# Fitting a helical minibinder to a DUF1905 protein

How can a small helical protein cover a surface that is both charged and oily? On this target, a DUF1905 domain-containing protein from Sphingobacteriaceae, the site spans an arginine-rich helical face and a neighboring patch of strands and loops. Both display aromatic rings among polar groups, so a binder must bury nonpolar surface without leaving charges stranded.

The target sequence is: MICPNLEIEKFADKGEKTSWTYLFISQEIAHQLKPNYRKSFRVCGRIDDFSFGGMALVPMGEGNYILPLKKSILKAIKKQKGERVLLQIEEDVNYQLVIPDELRICLSDSAKAESEFFNRRESEQRYFVNWINTAKTDATKAKRIAQLIQAMELKFDFGQMIRYNRQKK

The starting binder, 79 residues long, is: ESELIKFLKFMIKKFPADPDMVSVLEQMIEALEDSDGDADEDVMMSMIEDLQDVAKDYSPELYKNFMELKFKIQAYFDQ

The predicted pose of the binder on its target:
């Protein structure tokens, strides 16, 4: 757990819609969180009295990162650009993708689909799983699982799967 | 054509030399174009995370484009 005191920063407003608020996480701080790592990763902790988990650090080059602050966080801590916060931060090592039981069972029934799915990037696995989990009915969920299994057997990405199943309708 | 799809196409033109990014951006367009049930905000936000994972040239400008994309996704699904 690292506890830096940081200033709330904001990108310059060249387009009002692209102006955001963040904490700058220097390469020295990032190295202490996750040594010799340059990709996005998840962190947890506190900003003043506001607890957070599963938030992504966004790489900014040279081992530096930003922690974007949503408006809801700024409202909760009652602070804005230019003010300082006490950030308590560590890597969120418990942030893991949860494979739904129904999907896990179906994958286990096809070695080809299982191998293909788990060889995909974790971020790709995540949006397939989110797509299944956002189904509003059990029938739609079952249909999406079947579509995923077929897509893995055919070695389709998500877009190819959507297009393929659209053409069958 | 929605502002979200226009922005996705803009990003494809802006980063044509990053084929992994272009692939993910094209997949986002596919999810949006012909199915209300296949595109939802959580799926789109997860696909931005994949863009961040595959991007080869992380810069302040690329980060600004990812944040603008998140804003446009929120606006699209708040309609």
């Amino acid at each position: 757990m690292i506890c830096p005191n940081l200033e709330i920063e904001k990108f310059a407003d060249k387009g009002e819609k692209t102006s955001w608020t963040y904490l700058f996480i220097s390469q020295e701080i990032a190295h202490q969180l996750k040594p010799n790592y340059r990709k996005s990763f998840r962190v947890c902790g506190r900003i003043d009295d506001f607890s957070f988990g599963g938030m992504a650090l966004v790489p900014m080059g040279e081992g530096n990162y930003i922690l974007p602050l949503k408006k809801s966080i700024l409202k909760a801590i009652k602070k804005q650009k230019g003010e300082r916060v006490l950030l308590q931060i560590e890597e969120d090592v418990n942030y893991q993708l949860v494979i739904p039981d129904e999907l896990r069972i179906c994958l286990s029934d096809s070695a080809k689909a299982e191998s293909e799915f788990f060889n995909r990037r974790e971020s790709e696995q995540r949006y397939f799983v989110n797509w299944i989990n956002t189904a509003k009915t059990d029938a739609t969920k079952a249909k999406r699982i079947a579509q995923l299994i077929q897509a893995m057997e055919l070695k389709f990405d998500f877009g190819q799967m959507i297009r393929y199943n659209r053409q069958k309708k | 054509e929605s502002e979200l799809i226009k922005f996705l196409k803009f990003m494809i033109k802006k980063f044509p030399a990053d084929p992994d990014m272009v692939s993910v951006l094209e997949q986002m367009i596919e999810a949006l174009e012909d199915s209300d049930g296949d595109a939802d905000e959580d799926v789109m936000m997860s696909m931005i995370e994949d863009l961040q994972d595959v991007a080869k040239d992380y810069s302040p400008e690329l980060y600004k484009n990812f944040m603008e994309l998140k804003f446009k996704i929120q606006a699209y699904f708040d309609q």

None of these binders has been made or assayed, and every structure and effect on binding is a prediction. Each step alters the template, meaning the best design up to that point, and is compared with it. Substitutions are always in the binder, whose helices 2 and 3 lie mainly against the target's helices while helix 4 meets the strands.

## Helix 4 and the target's strands

Binder M67, in helix 4, rests against target W20. What does M67L do? It is predicted to improve binding, and it enters the template. Leucine keeps the tryptophan contact, while elsewhere binder E30, D38 and Y63 reach target I162, W131 and G61, respectively. Being less flexible than methionine, leucine may cover the ring at a smaller cost in freedom of motion.

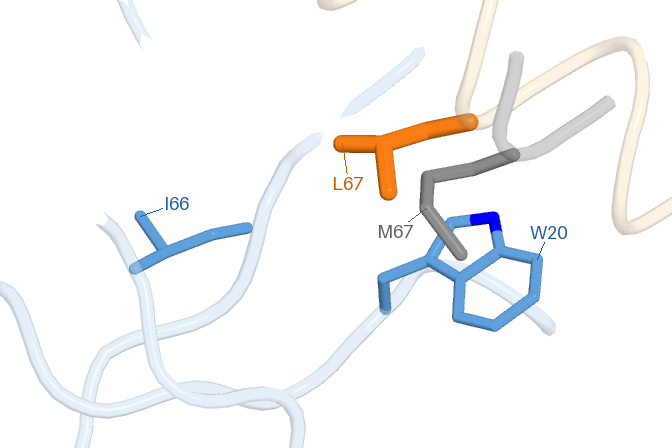
M67L is shown with target W20 and I66, with the old side chain gray, the new one orange and target residues blue. These views use one predicted model apiece and draw its polar contacts as dashes; the text goes by what most predictions agree on, which may be fewer bonds.

What if L67A shrinks that side chain over W20, while Y58F removes the hydroxyl from a loop residue that grazes target G61 and E62? The calculation strongly disfavors the pair. A67 still touches W20, F58 has no lasting target contact, and binder M47 loses target F158. Alanine probably covers the strand surface too thinly, though Y58F may share the blame.

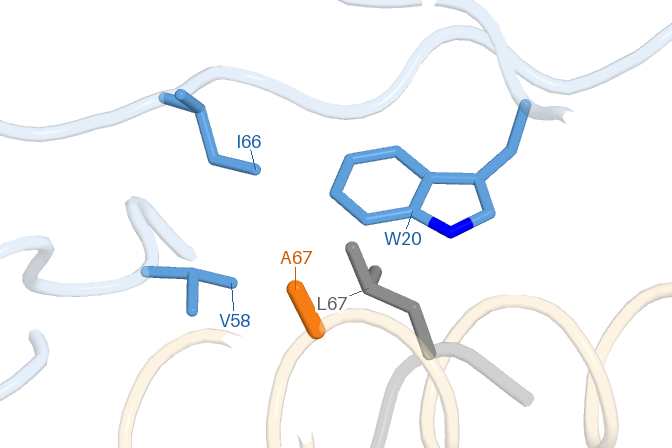
L67A is shown with target W20, V58 and I66.

Farther along helix 4, binder A75 makes no consistent contact with the target. Does A75K matter? It is predicted to impair binding, and alanine stays. The lysine finds no partner either, and amid several shifts binder F71 loses target W20. The contacts offer no clear cause.

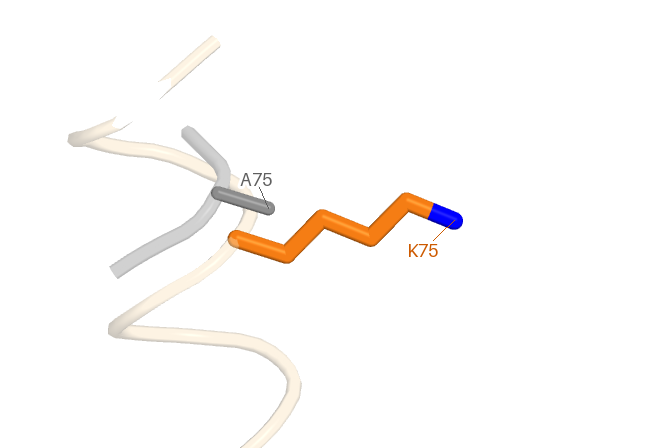
A75K is shown, with no target residue near enough to be drawn.

## Where helices 3 and 4 meet the target

In helix 3, binder Q52 lies against target P59, and binder V54 against target R121. How do Q52M and V54D fare together? They are predicted to destabilize the complex severely. No reliable binding arrangement emerges, so new contacts cannot be read. Aspartate beside arginine sounds attractive, but it is a poor helix former and removes a nonpolar surface; either substitution could be responsible.

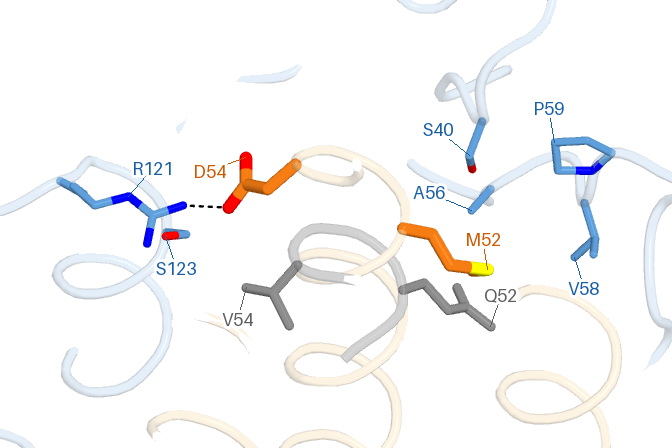
Q52M and V54D are shown with target S40, A56, V58, P59, R121 and S123.

Binder E68, in helix 4, has no regular partner in this template. What follows from reversing its charge with E68R? Binding is predicted to be greatly impaired, and glutamate stays. Yet the arginine forms a salt bridge with target D13 and touches W20. Those contacts do not explain the result, a reminder that an added salt bridge need not make a better design.

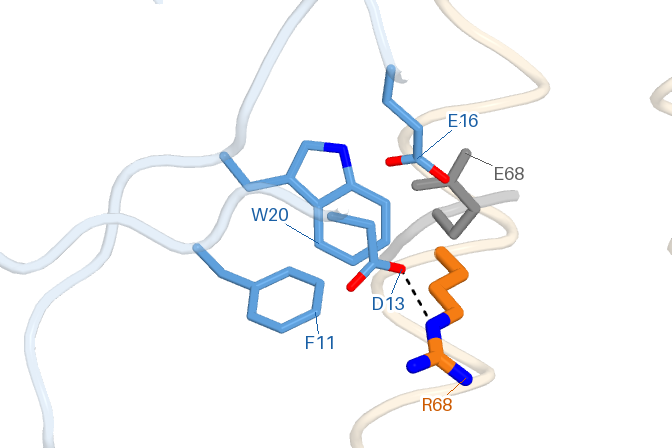
E68R is shown with target F11, D13, E16 and W20.

Nearby, binder K70 leans on target W20. Does K70R, which keeps the charge, make a difference? The calculation favors it, and R70 joins L67 in the template. Arginine retains W20 and also reaches target V58. Its broad, flat end may span the two nonpolar side chains better than lysine can.

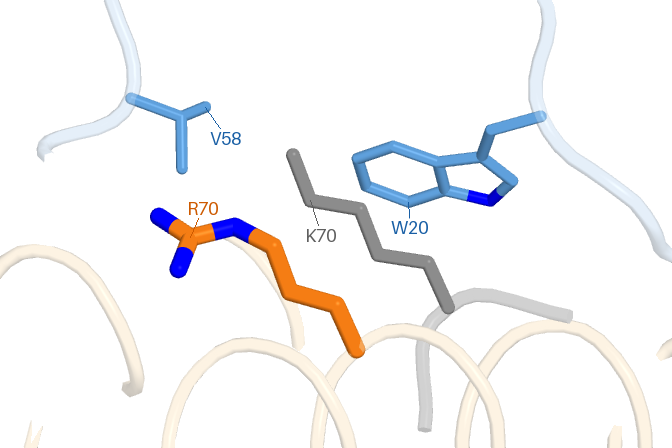
K70R is shown with target W20 and V58.

## The helical face and the binder's edges

In helix 2, binder A31 just brushes target F158 and binder E33 has no stable contact, while V54 in helix 3 rests on target R121. What comes of combining A31E, E33L and V54Q? The result is heavily disfavored by the calculation. E31 presses against F158, L33 only skims target R166, and Q54 nearly lets go of R121. A carboxylate against a nonpolar ring and the loss of valine's packing are both plausible costs, though neither is isolated.

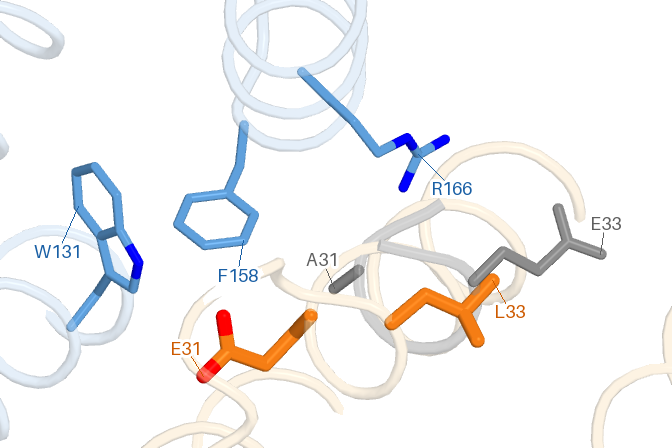
A31E and E33L are shown with target W131, F158 and R166.

Binder D78, in the terminal loop, holds nothing on the target consistently. Is anything gained by neutralizing it with D78N? Predicted binding is essentially unchanged, and the template keeps aspartate. Asparagine is equally unengaged, which suggests that this charge matters little here.

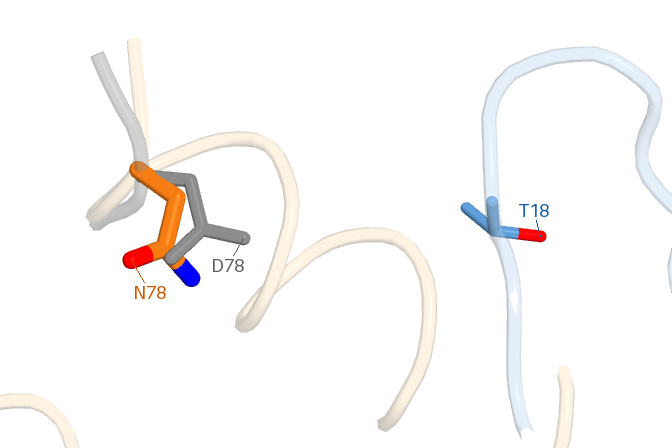
D78N is shown with target T18.

Binder M47, in helix 3, touches both Y127 and F158 of the target. How does M47L compare with the same exchange at position 67? This one is predicted to impair binding sharply, so methionine remains. Leucine keeps Y127 but loses F158, and the binder's G37 and D38 slip away from target R144 and W131. The longer, unbranched methionine seems necessary to bridge the rings.

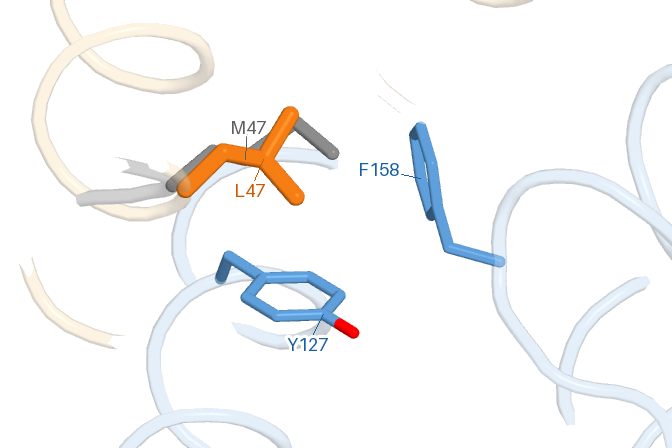
M47L is shown with target Y127 and F158.

Binder E30 lies along target G159 and I162 and forms salt bridges with R163 and R166. Binder E49 pairs with target R42 and R126, and binder R70 covers target W20 and V58. What happens with E30Y, E49Y and R70I? A large destabilization of the complex is predicted. Y30 keeps G159 and hydrogen-bonds to R163, Y49 touches target A56, and I70 retains only V58. The vanished salt bridges are a likely cost, but their share cannot be separated from that of losing W20.

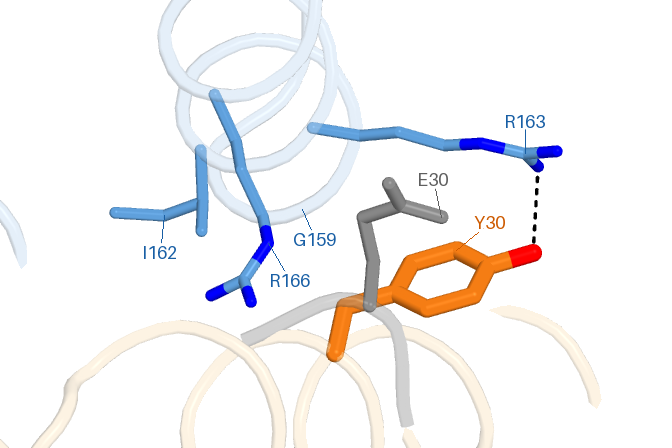
E30Y is shown with target G159, I162, R163 and R166.

Does charge count at binder E33, which sits on helix 2 without a settled partner? E33K reverses it, and the calculation is about indifferent, leaving the template as it is. The lysine makes only glancing contact with target R166, probably too little for repulsion to matter.

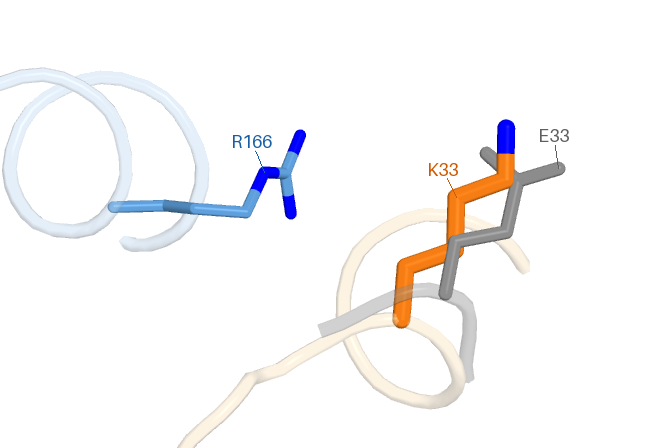
E33K is shown with target R166.

## The aromatic patches

Binder A31 is at the fringe of target F158. In helix 4, binder F71 lies against target F11 and W20, and binder Q74 hydrogen-bonds to W20. What do A31Y, F71H and Q74H do together? They are predicted to stabilize the complex, and all three are carried forward. Y31 covers target F158 and I162. H71 keeps its aromatic neighbors, reaches target T18 and hydrogen-bonds to E16 and W20, while H74 lies against W20. Rings that add coverage or polar bonds plausibly help, though the credit belongs to the set. The binder's G37 and D38 again lose target R144 and W131, so those contacts appear dispensable.

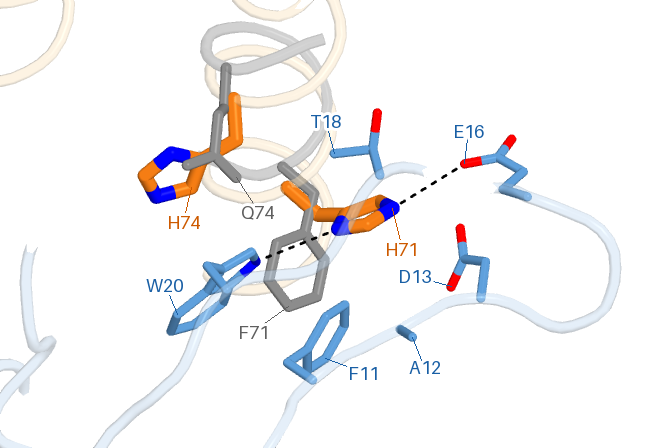
F71H and Q74H are shown with target F11, A12, D13, E16, T18 and W20.

## Helix 3 and the target's arginines

What does E49P do to the helix 3 position that forms salt bridges with target R42 and R126? It is predicted to impair binding and is set aside. Proline scarcely reaches target S123, both bridges disappear, and binder S46 loses R126. As with tyrosine here, the missing charge is a likely cost, and proline may also distort the helix.

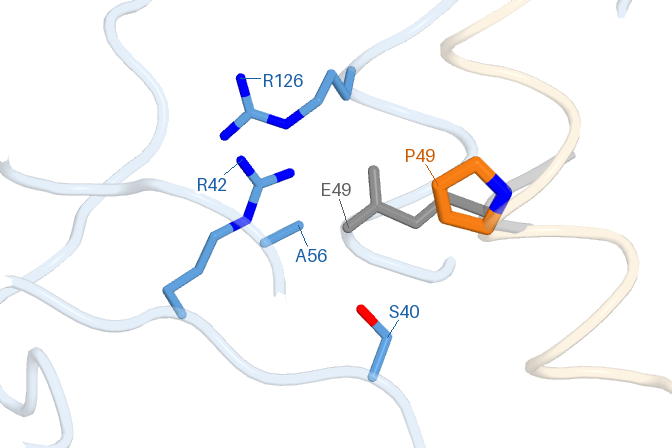
E49P is shown with target S40, R42, A56 and R126.

Binder S46 sits against target R126 and Y127 and hydrogen-bonds to N130, while binder R70 spans target W20 and V58. How is the pair S46A and R70H received? Predicted binding stays about level, and the template is retained. Both new residues preserve the packing, but the bond to N130 goes. Binder H71 loses target E16 and T18, while binder D53 gains a salt bridge with target K39. The substitutions may each be mild, or they may offset one another.

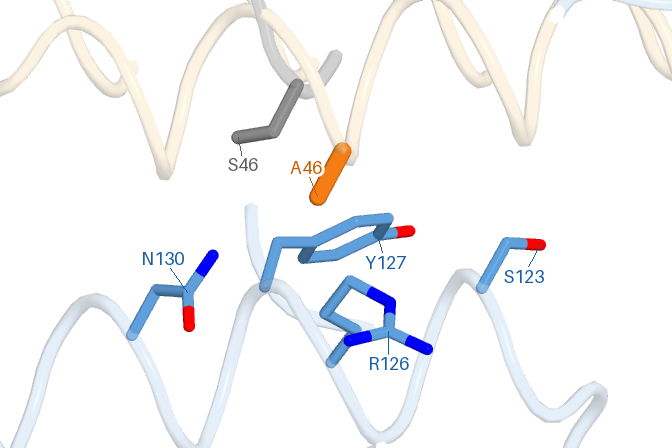
S46A is shown with target S123, R126, Y127 and N130.

Binder D50 forms a salt bridge with target R121 and hydrogen-bonds to S123 and Y127. Binder E30 holds target R163 and R166, and binder L67 now touches target W20 and M60. Where do E30L, D50T and L67I lead? The calculation disfavors them by a wide margin. L30 keeps G159 and R163 but has no salt bridges. T50 bonds to S123 and the E124 backbone and still touches Y127, but loses R121, and I67 trades W20 for target F11. Losing the acid at position 30 is again a suspect, though any of the three could contribute.

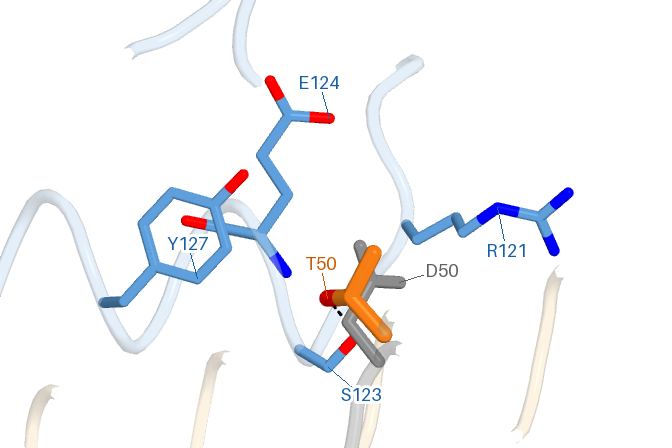
D50T is shown with target R121, S123, E124 and Y127.

What about D50H, at that same position among target R121, S123 and Y127, together with Y58L in the loop, where tyrosine now has no persistent contact? This pair is predicted to improve binding and becomes the template. H50 nestles against target R121, S123, E124 and Y127, keeping the hydrogen bond to S123, while L58 stays clear of the target. Binder D53 gains a salt bridge with target K39, and binder S23 replaces Q27 in bonding to target D157. Histidine's broader coverage may outweigh the lost salt bridge, although Y58L could act through the binder's own fold.

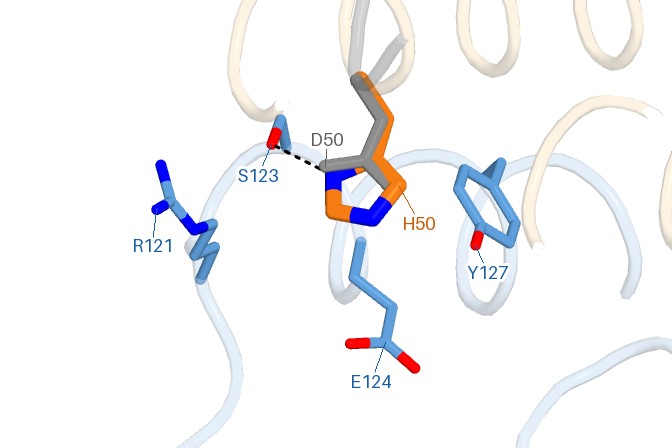
D50H is shown with target R121, S123, E124 and Y127.

## The whole interface

The best design overall carries A31Y, D50H, Y58L, M67L, K70R, F71H and Q74H. The calculation favors it greatly over the start and models its interface with confidence.

Its sequence is: ESELIKFLKFMIKKFPADPDMVSVLEQMIEYLEDSDGDADEDVMMSMIEHLQDVAKDLSPELYKNFLELRHKIHAYFDQ

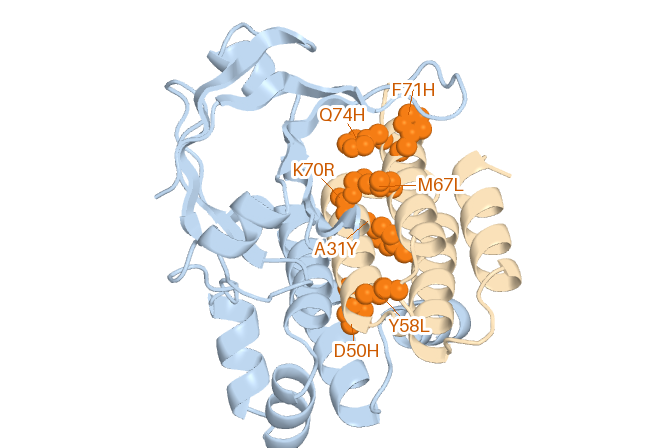
The final complex is shown with the target pale blue, the binder pale orange and the side chains that differ from the start as orange spheres.

What, then, does this target want? Around its W20, F11 and V58, the predictions favor leucine at binder position 67 and arginine over lysine at 70, each supported by a single substitution. On the helical face, they favor methionine at 47 to span target Y127 and F158, and glutamate at 49 to meet R42 and R126. Evidence from combined substitutions also points to glutamate at 30 for target R163 and R166, tyrosine at 31 over F158, valine at 54 against R121, and histidines at 50, 71 and 74, where rings fit mixed polar and aromatic surroundings.

The predictions argue against leucine at binder position 47, proline at 49, arginine at 68 and lysine at 75. Less directly, they discourage removing the acid at 30, making 54 polar, or putting alanine or isoleucine at 67. Charge at the peripheral positions 33 and 78 appears to matter little.